A helical minibinder against a HicB family antitoxin

The binder covered two adjoining surfaces of a type II toxin-antitoxin system HicB family antitoxin from Legionellaceae: a helix bearing isoleucines and acidic residues, and a largely polar stretch of strands and loops.

Target sequence: MNPMKLTAVIEQDEFGFSAYIEQISGINTQGDDLNEVRDNLKEALSIIADIKGIHDYKITKEVIIDKSSSIHQTSRES

Starting binder sequence: SRIRRIIDEAYEELSKESPDKEKVKALHDEAVEVGEELEKKGDPSRLERLFILMAKSLKRAAYSFEHRERLIDFLEVLRAQ

Predicted complex (target, then binder):
């Protein structure tokens, strides 16, 4: 059986970084830099996946979203 | 316990239609304090590790609907333990 493929979604804003796992609810972490938030996400994932009975998984995709611009969707910075 | 009280109070407050930002901030400050004590004590349990990680998220929940909803999901996991 192939491992469950997970997407790490990392968001950057004015407060730093936040991250969650797209396919598994309840995994939400923060960090001051990219390495910190990745480390925290992996720790939260290891614990919560085990609680939920998910033992064969791998983060195969990482999406990084820059939300620091308040005009991103309706008026791009010009 | 102090951990369970903070988890329950955060869940209850964040689940309201209009959470009180000052109460959420006070819970955040207390959760960080408890988390620092847990790290100093050493050898934290799985619940204690999750609590430390959850505490870092409380600050943003006061200011962001998206973060509030995700934190509610995290708190549900913690409350079930």

All structures, and all gains and losses in binding, were computed rather than measured. Each mutant was made from, and compared with, the best design so far, termed the baseline. Replacements were always in the binder, whose helix 3 and helix 4 faced the target.

(1) The first mutant combined p.Ser57Gln in helix 3 with p.Val77Ile in helix 4. Ser57 had rested against target Gln30, and Val77 against Ile48. This binder was predicted to bind more avidly than the starting design, and became the baseline. Gln57 added packing and a hydrogen bond to the backbone at target Asn28, while Ile77 also reached Gly26. The larger side chains probably filled the interface better.

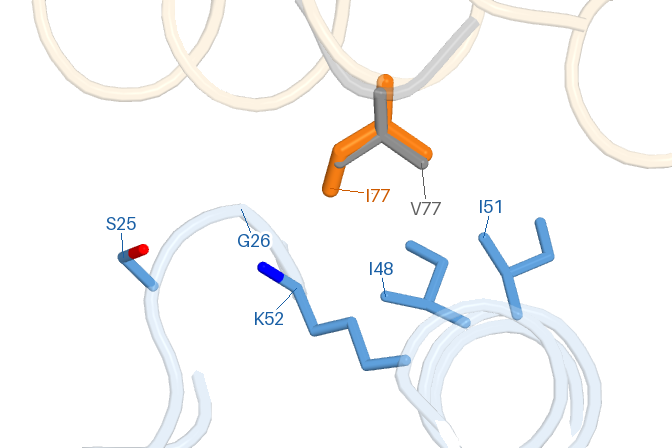
p.Val77Ile near target Gly26 and Ile48, with the old side chain gray, the new one orange and target residues blue. The close-ups each come from a single predicted structure, whose polar contacts are dashed; some don't hold up in repeat predictions, and the text doesn't count them.

(2) The replacements p.Lys56Arg, p.Phe74His and p.Gln81Lys altered a lysine now paired with target Glu36, a phenylalanine lying on Ile48 and a terminal glutamine on Ile51. With these applied, predicted binding was greatly reduced. Arg56 added a salt bridge to target Asp32 and Lys81 retained Ile51, but His74 traded Ile48 for a hydrogen bond to the Gly26 backbone. Polar gains perhaps could not repay the lost hydrophobic packing.

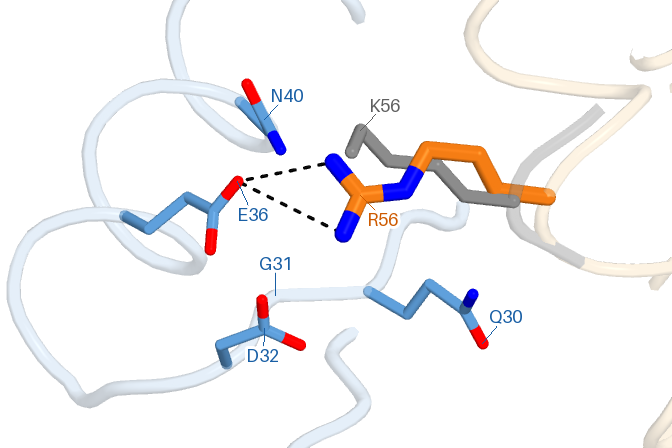
p.Lys56Arg beside target Gln30, Asp32 and Glu36.

(3) Next came p.Arg60Phe, p.Arg70Glu, p.Leu71Phe and p.Asp73Asn. Arg60 in helix 3 had formed a salt bridge with target Asp13, and Arg70 in helix 4 one with Glu11 while lying against Tyr20; the other residues only grazed the target. In the model, this binder bound far more weakly than the baseline. Both bridges and the Tyr20 packing disappeared, suggesting that this acidic patch needed positive partners.

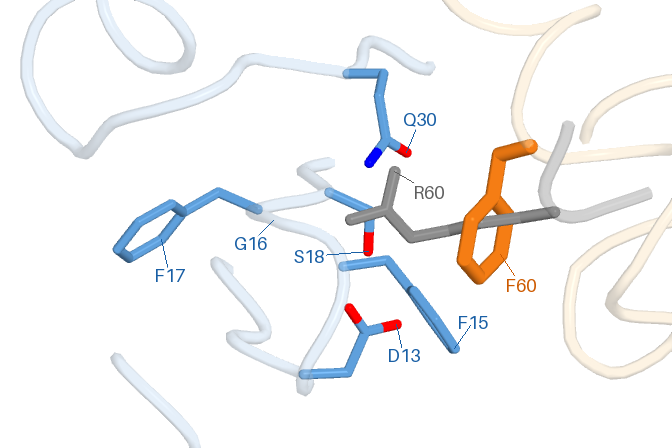
p.Arg60Phe beside target Asp13, Phe15 and Gln30.

(4) In helix 4, p.Arg70Gly and p.Phe74Ala removed the side chains that met target Glu11 and Tyr20, and Ile48, respectively. Judged against the baseline, the predicted hold was much looser. Neither small residue did more than brush the target. The likely cost was unfilled space and a lost charge pair, perhaps compounded by glycine's poor helix propensity.

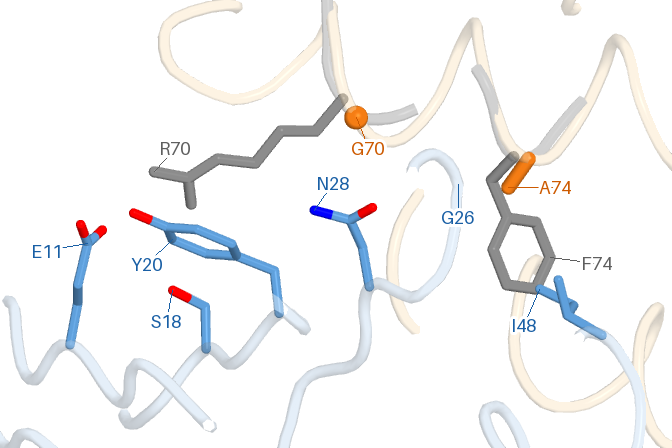
p.Arg70Gly and p.Phe74Ala facing target Glu11, Tyr20 and Ile48.

(5) This mutant carried p.Arg60Gly, p.Arg70Val, p.Phe74Tyr and p.Gln81Met, at positions that had contacted target Asp13, Glu11, Ile48 and Ile51, respectively. The computed result was a large setback. Met81 kept its partner, but Gly60 made little contact, and Val70 and Tyr74 packed only on target Asn28. Binder Glu66 also lost its salt bridge to target Lys67. Missing charge pairs and the loss of packing at position 74 on Ile48 plausibly acted together.

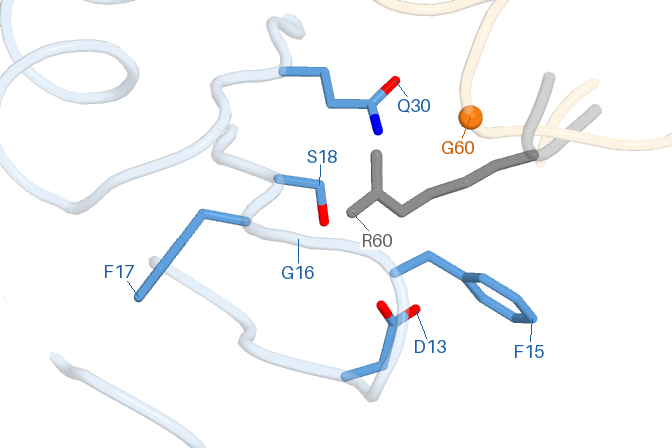
p.Arg60Gly beside target Asp13, Phe15 and Gln30.

(6) The pair p.Arg60His and p.Arg70Pro changed only the arginines that bridged to target Asp13 and Glu11. The mutant was expected to bind far less avidly than the baseline. His60 preserved packing on target Phe15 and Gln30, and Pro70 touched Asn28, but both bridges were gone, as was that of binder Glu66. Packing apparently could not substitute for charge, although proline may also have strained helix 4.

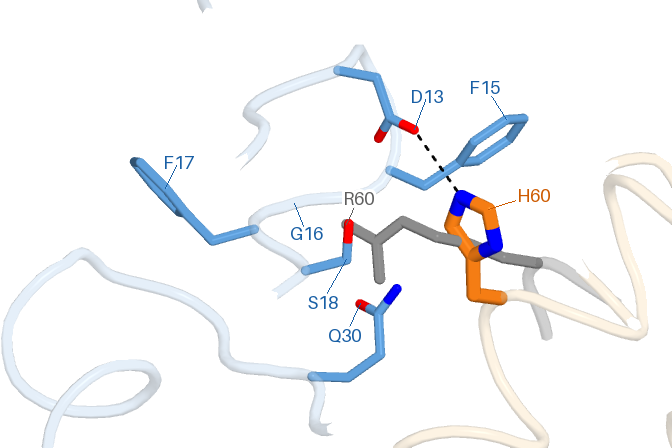
p.Arg60His beside target Asp13, Phe15 and Gln30.

(7) The replacements were p.Arg46Lys, p.Leu53Ile, p.Lys56Glu and p.Arg70Lys. On the target helix, Arg46 had met Ile47, Asp50 and Ile51, Leu53 had met Asn40, Glu43 and Ala44, and Lys56 had paired with Glu36; Arg70 had bridged to Glu11. Binding was presumably reduced. Lys46 lost target Ile51, Ile53 exchanged Asn40 for Thr29, and Glu56 hydrogen-bonded to Asn40 but faced the like charge of Glu36. Lys70 failed to bridge to Glu11, suggesting that charge without arginine's reach was insufficient.

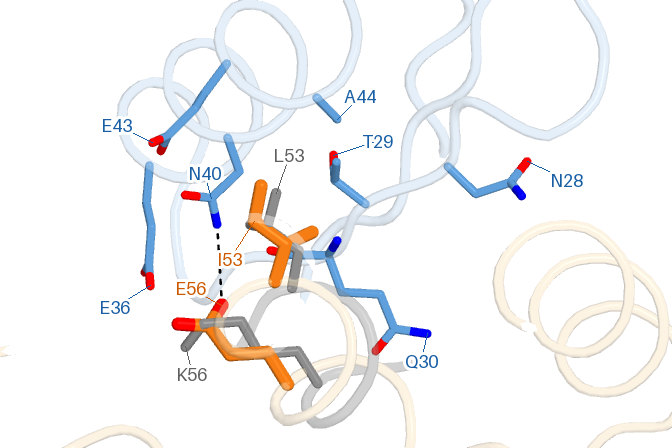
p.Leu53Ile and p.Lys56Glu near target Glu36, Asn40, Glu43 and Ala44.

(8) In helix 3, p.Arg49Trp and p.Lys56Arg replaced the salt-bridge partners of target Glu43 and Glu36; Arg49 had also leaned on Ile47. The modelled mutant bound more weakly than the baseline. Arg56 maintained its bridge, whereas Trp49 merely packed on Glu43. Position 49 was therefore the likelier cause, since tryptophan cannot balance a carboxylate's charge.

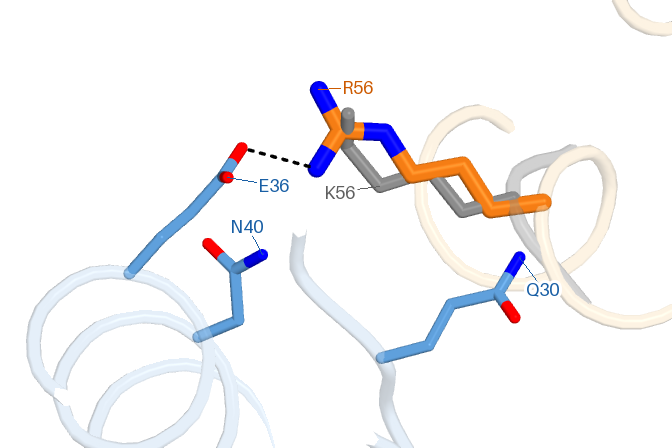
p.Lys56Arg beside target Gln30, Glu36 and Asn40.

(9) Here p.Gln57Ser and p.Ile77Val restored the starting residues, alongside p.His67Asn and p.Glu76Asp. Gln57 had engaged target Asn28 and Gln30, and Ile77 Gly26 and Ile48; His67 had made glancing contact and Glu76 none that persisted. The predicted grip was looser than the baseline's. Ser57 kept the hydrogen bond to the backbone but not the packing, and Val77 lost Gly26, consistent with a preference for the larger residues.

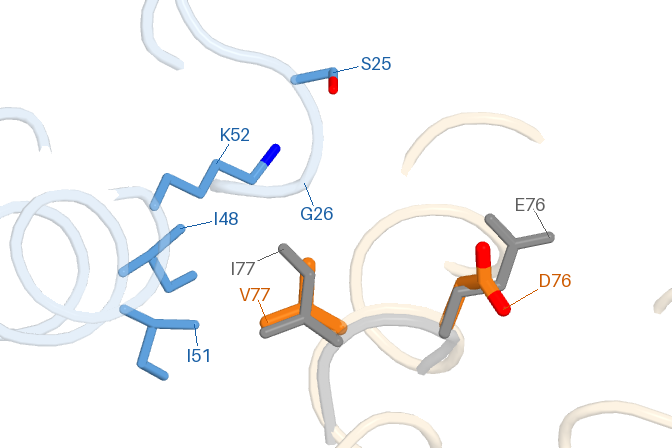
p.Ile77Val and p.Glu76Asp, shown with target Gly26 and Ile48.

(10) Helix 4 received p.Glu66Leu, p.Arg70Lys and p.Leu71Gln. Glu66 had paired with target Lys67 while sitting near Glu11, Arg70 had bridged to Glu11, and Leu71 had skimmed Asn28. The prediction amounted to a severe setback. Leu66 found no lasting partner, and Lys70 retained only target Tyr20. Relieving the repulsion near Glu11 apparently did not offset the lost salt bridges.

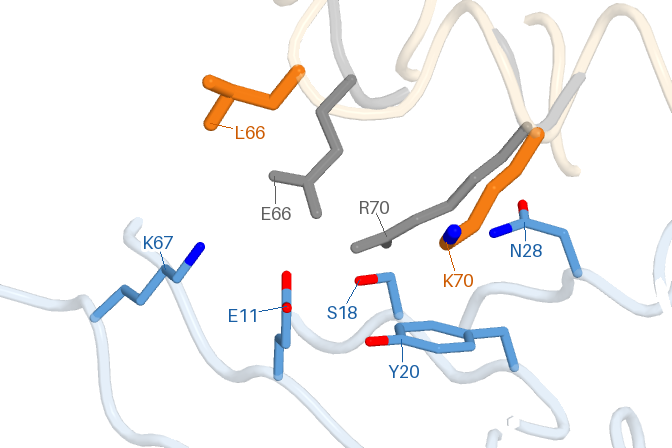
p.Arg70Lys and p.Glu66Leu near target Glu11, Tyr20 and Lys67.

(11) With p.Arg49Tyr, p.Arg70Tyr and p.Phe74Leu, the residues contacting target Glu43, Glu11 and Ile48 were changed together. This binder was predicted to bind much less avidly than the baseline. Both tyrosines packed on the target, and Tyr49 hydrogen-bonded to its Asn40, but neither could form a salt bridge; binder Lys56 lost its bridge too. Leu74 scarcely reached Ile48, suggesting that hydrophobicity without sufficient size was inadequate.

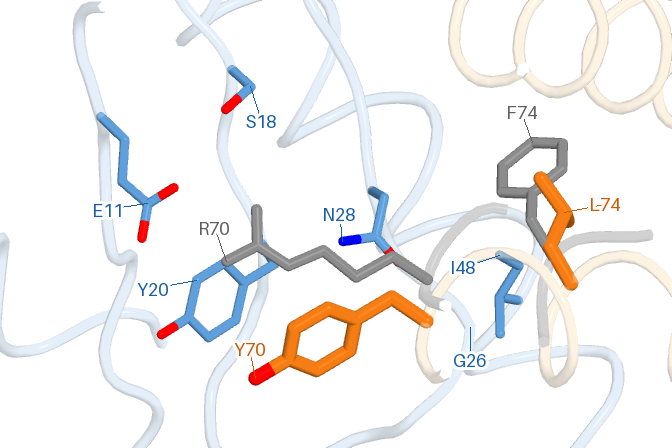
p.Arg70Tyr and p.Phe74Leu facing target Glu11, Tyr20 and Ile48.

(12) This mutant combined p.Arg46His, p.Lys56Pro, p.Arg68Lys and p.Asp73Gly. Arg46 had bridged to target Asp50 and packed on Ile47 and Ile51, and Lys56 had bridged to Glu36; Arg68 lacked a steady partner and Asp73 lay loosely by Ser25 and Gly26. Predicted binding was enhanced, and all the replacements entered the baseline. His46 kept only target Ile47, and Pro56 packed on Gln30. The contacts did not explain the gain, but both lost bridges appeared dispensable.

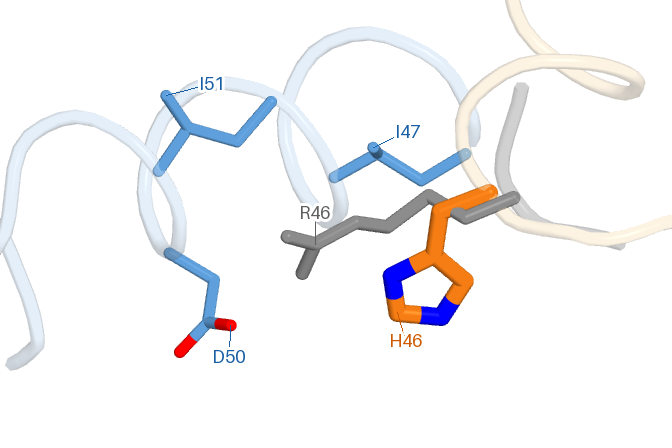
p.Arg46His beside target Ile47, Asp50 and Ile51.

(13) The replacements p.Gln57Leu, p.Arg70Tyr and p.Ile77Phe followed. In the new baseline, Gln57 hydrogen-bonded to the backbone and side chain of target Asn28, Arg70 bridged to Glu11, and Ile77 touched Gly26, Ile48 and Lys52. Computed binding was far weaker. Leu57 and Tyr70 still packed but forfeited those polar bonds, a probable cost. Phe77 exchanged target Gly26 for Ile51, which binder Gln81 no longer touched.

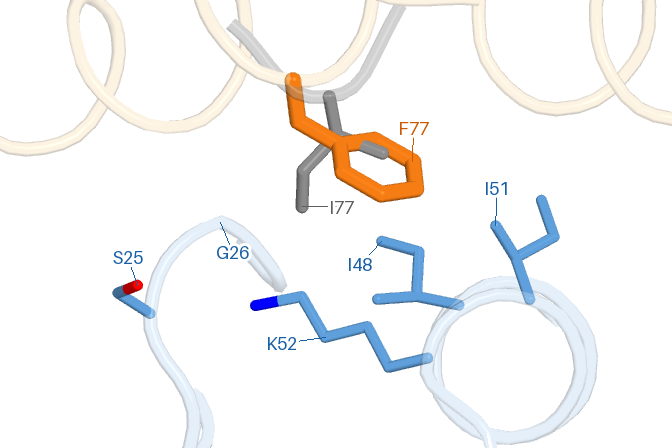
p.Ile77Phe near target Gly26, Ile48, Ile51 and Lys52.

(14) Next were p.Leu50Thr, p.Pro56Leu and p.Gln81Ile. Leu50, in helix 3, had lain across target Ile47 and Ile48, Pro56 on Gln30, and Gln81 on Ile51. The modelled hold was much looser than the baseline's. Leu56 and Ile81 kept their partners, but Thr50 only grazed Ile47. Threonine was probably too short and polar for this hydrophobic patch.

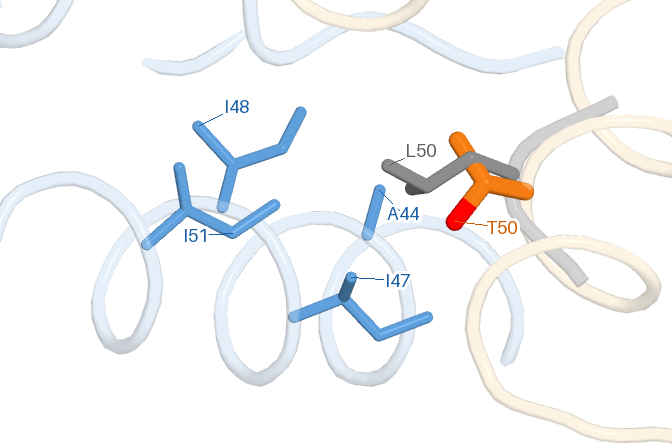
p.Leu50Thr facing target Ala44, Ile47 and Ile48.

(15) This mutant carried p.Leu50Glu, p.Pro56Ala, p.His67Arg and p.Ile77Thr. Leu50 and Ile77 had flanked target Ile48, Pro56 had touched Gln30, and His67 had hovered near Glu11, Asp13 and Ser18. The prediction was a major setback. No reliable bound arrangement emerged, so new contacts could not be assigned. Charged and polar groups facing the target's isoleucines were a plausible cause.

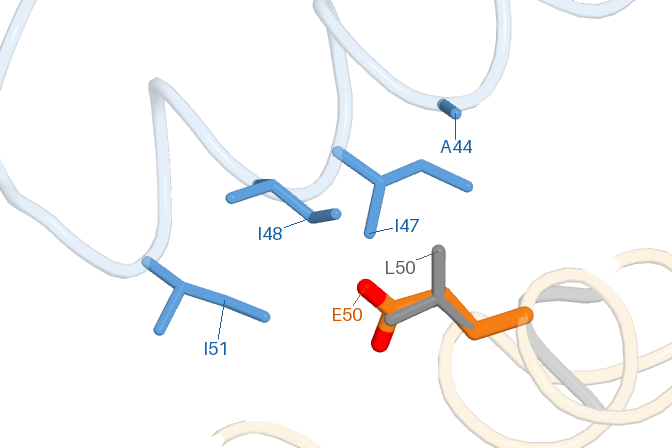
p.Leu50Glu near target Ile47 and Ile48, with the mutant superimposed on the baseline's pose.

(16) The replacements p.Leu53Ile, p.Glu66Ile and p.Ile77Val affected residues that had met target Asn40, Glu43 and Ala44; Lys67; and Gly26, Ile48 and Lys52, respectively. The binder was expected to bind far less avidly than the baseline. Ile53 again shifted from target Asn40 to Thr29, Ile66 made no steady contact, and Val77 retained only Ile48. Binder Gln57 also lost its hydrogen bond to the Asn28 side chain. These losses probably accumulated.

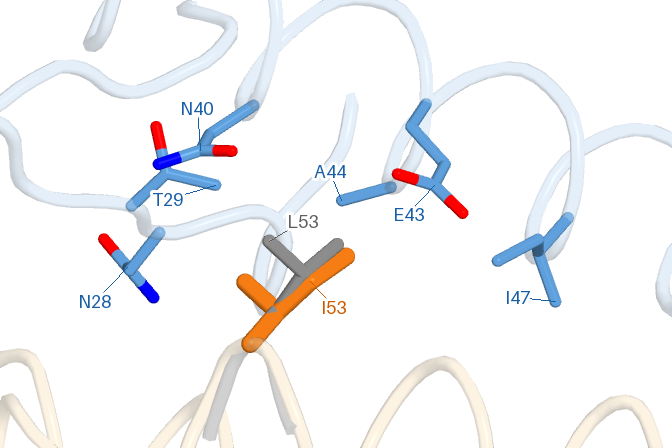
p.Leu53Ile near target Thr29, Asn40, Glu43 and Ala44.

(17) Here p.Gln57Ser and p.Ile77Val were joined by p.Tyr63His. Gln57 had spanned target Asn28 to Gln30, Ile77 had packed around Ile48, and Tyr63 had no steady partner. Predicted binding was reduced. Ser57 engaged only target Gln30, Val77 made marginal contact, and His63 stayed unengaged. As in mutant 9, the shorter residues seemed to underfill the interface.

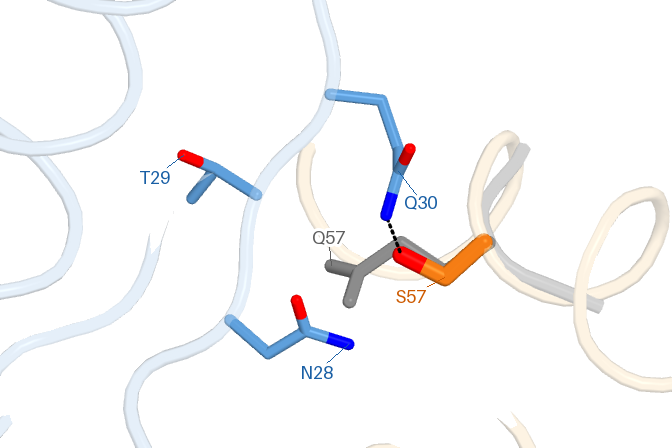
p.Gln57Ser beside target Asn28, Thr29 and Gln30.

(18) This mutant combined p.Ala26Arg in helix 2, p.Pro44Lys in a loop and p.His67Phe in helix 4. Ala26 and Pro44 had no steady target contact, and His67 had only brushed target Glu11, Asp13 and Ser18. The mutant was computed to bind more strongly than the baseline, and was retained. Phe67 packed on target Ser18 and Gln30, while binder Arg70 gained a hydrogen bond to Ser18 and binder His46 one to Asp50. The ring probably fitted the strand surface more closely, although the other replacements, still without contacts, may have contributed.

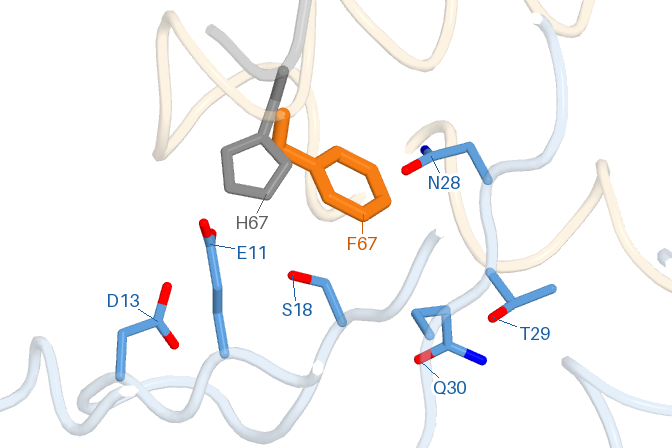
p.His67Phe near target Glu11, Ser18 and Gln30.

Mutant 18 was the best design overall, incorporating the replacements of mutants 1 and 12. It was predicted to bind far better than the starting design, with a confidently modelled interface.

Final binder sequence: SRIRRIIDEAYEELSKESPDKEKVKRLHDEAVEVGEELEKKGDKSHLERLFILMAPQLKRAAYSFEFKERLIGFLEILRAQ

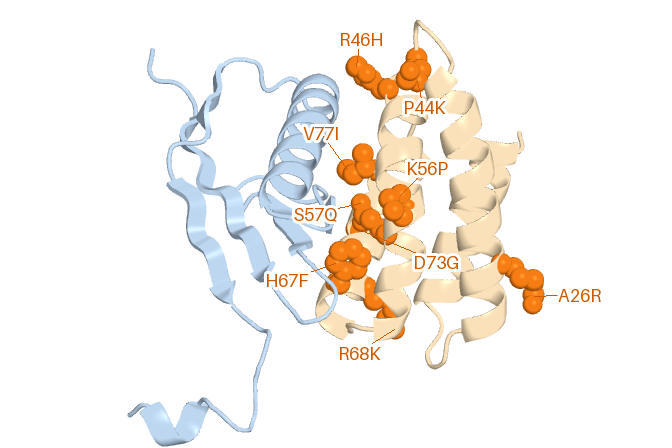
The final complex, with the target pale blue, the binder pale orange and side chains differing from the start as orange spheres.

Because replacements always came in groups, individual preferences remained inferences. Against the target helix, the predictions favored hydrophobic binder residues of suitable size: Leu50, Phe74 and Ile77 around target Ile47 and Ile48, and Leu53 over Ala44. Along the strands, they favored Gln57 for hydrogen bonding to target Asn28, and Phe67 for packing on Ser18 and Gln30. They also favored complementary charges, with binder Arg49, Arg60, Arg70 and Glu66 opposite target Glu43, Asp13, Glu11 and Lys67, respectively, whereas salt bridges from positions 46 and 56 seemed unnecessary. The changes they argued against were small or polar residues facing the isoleucines, shorter side chains at 57 and 77, hydrophobic residues at 66, and loss of those arginines, even to lysine at position 70.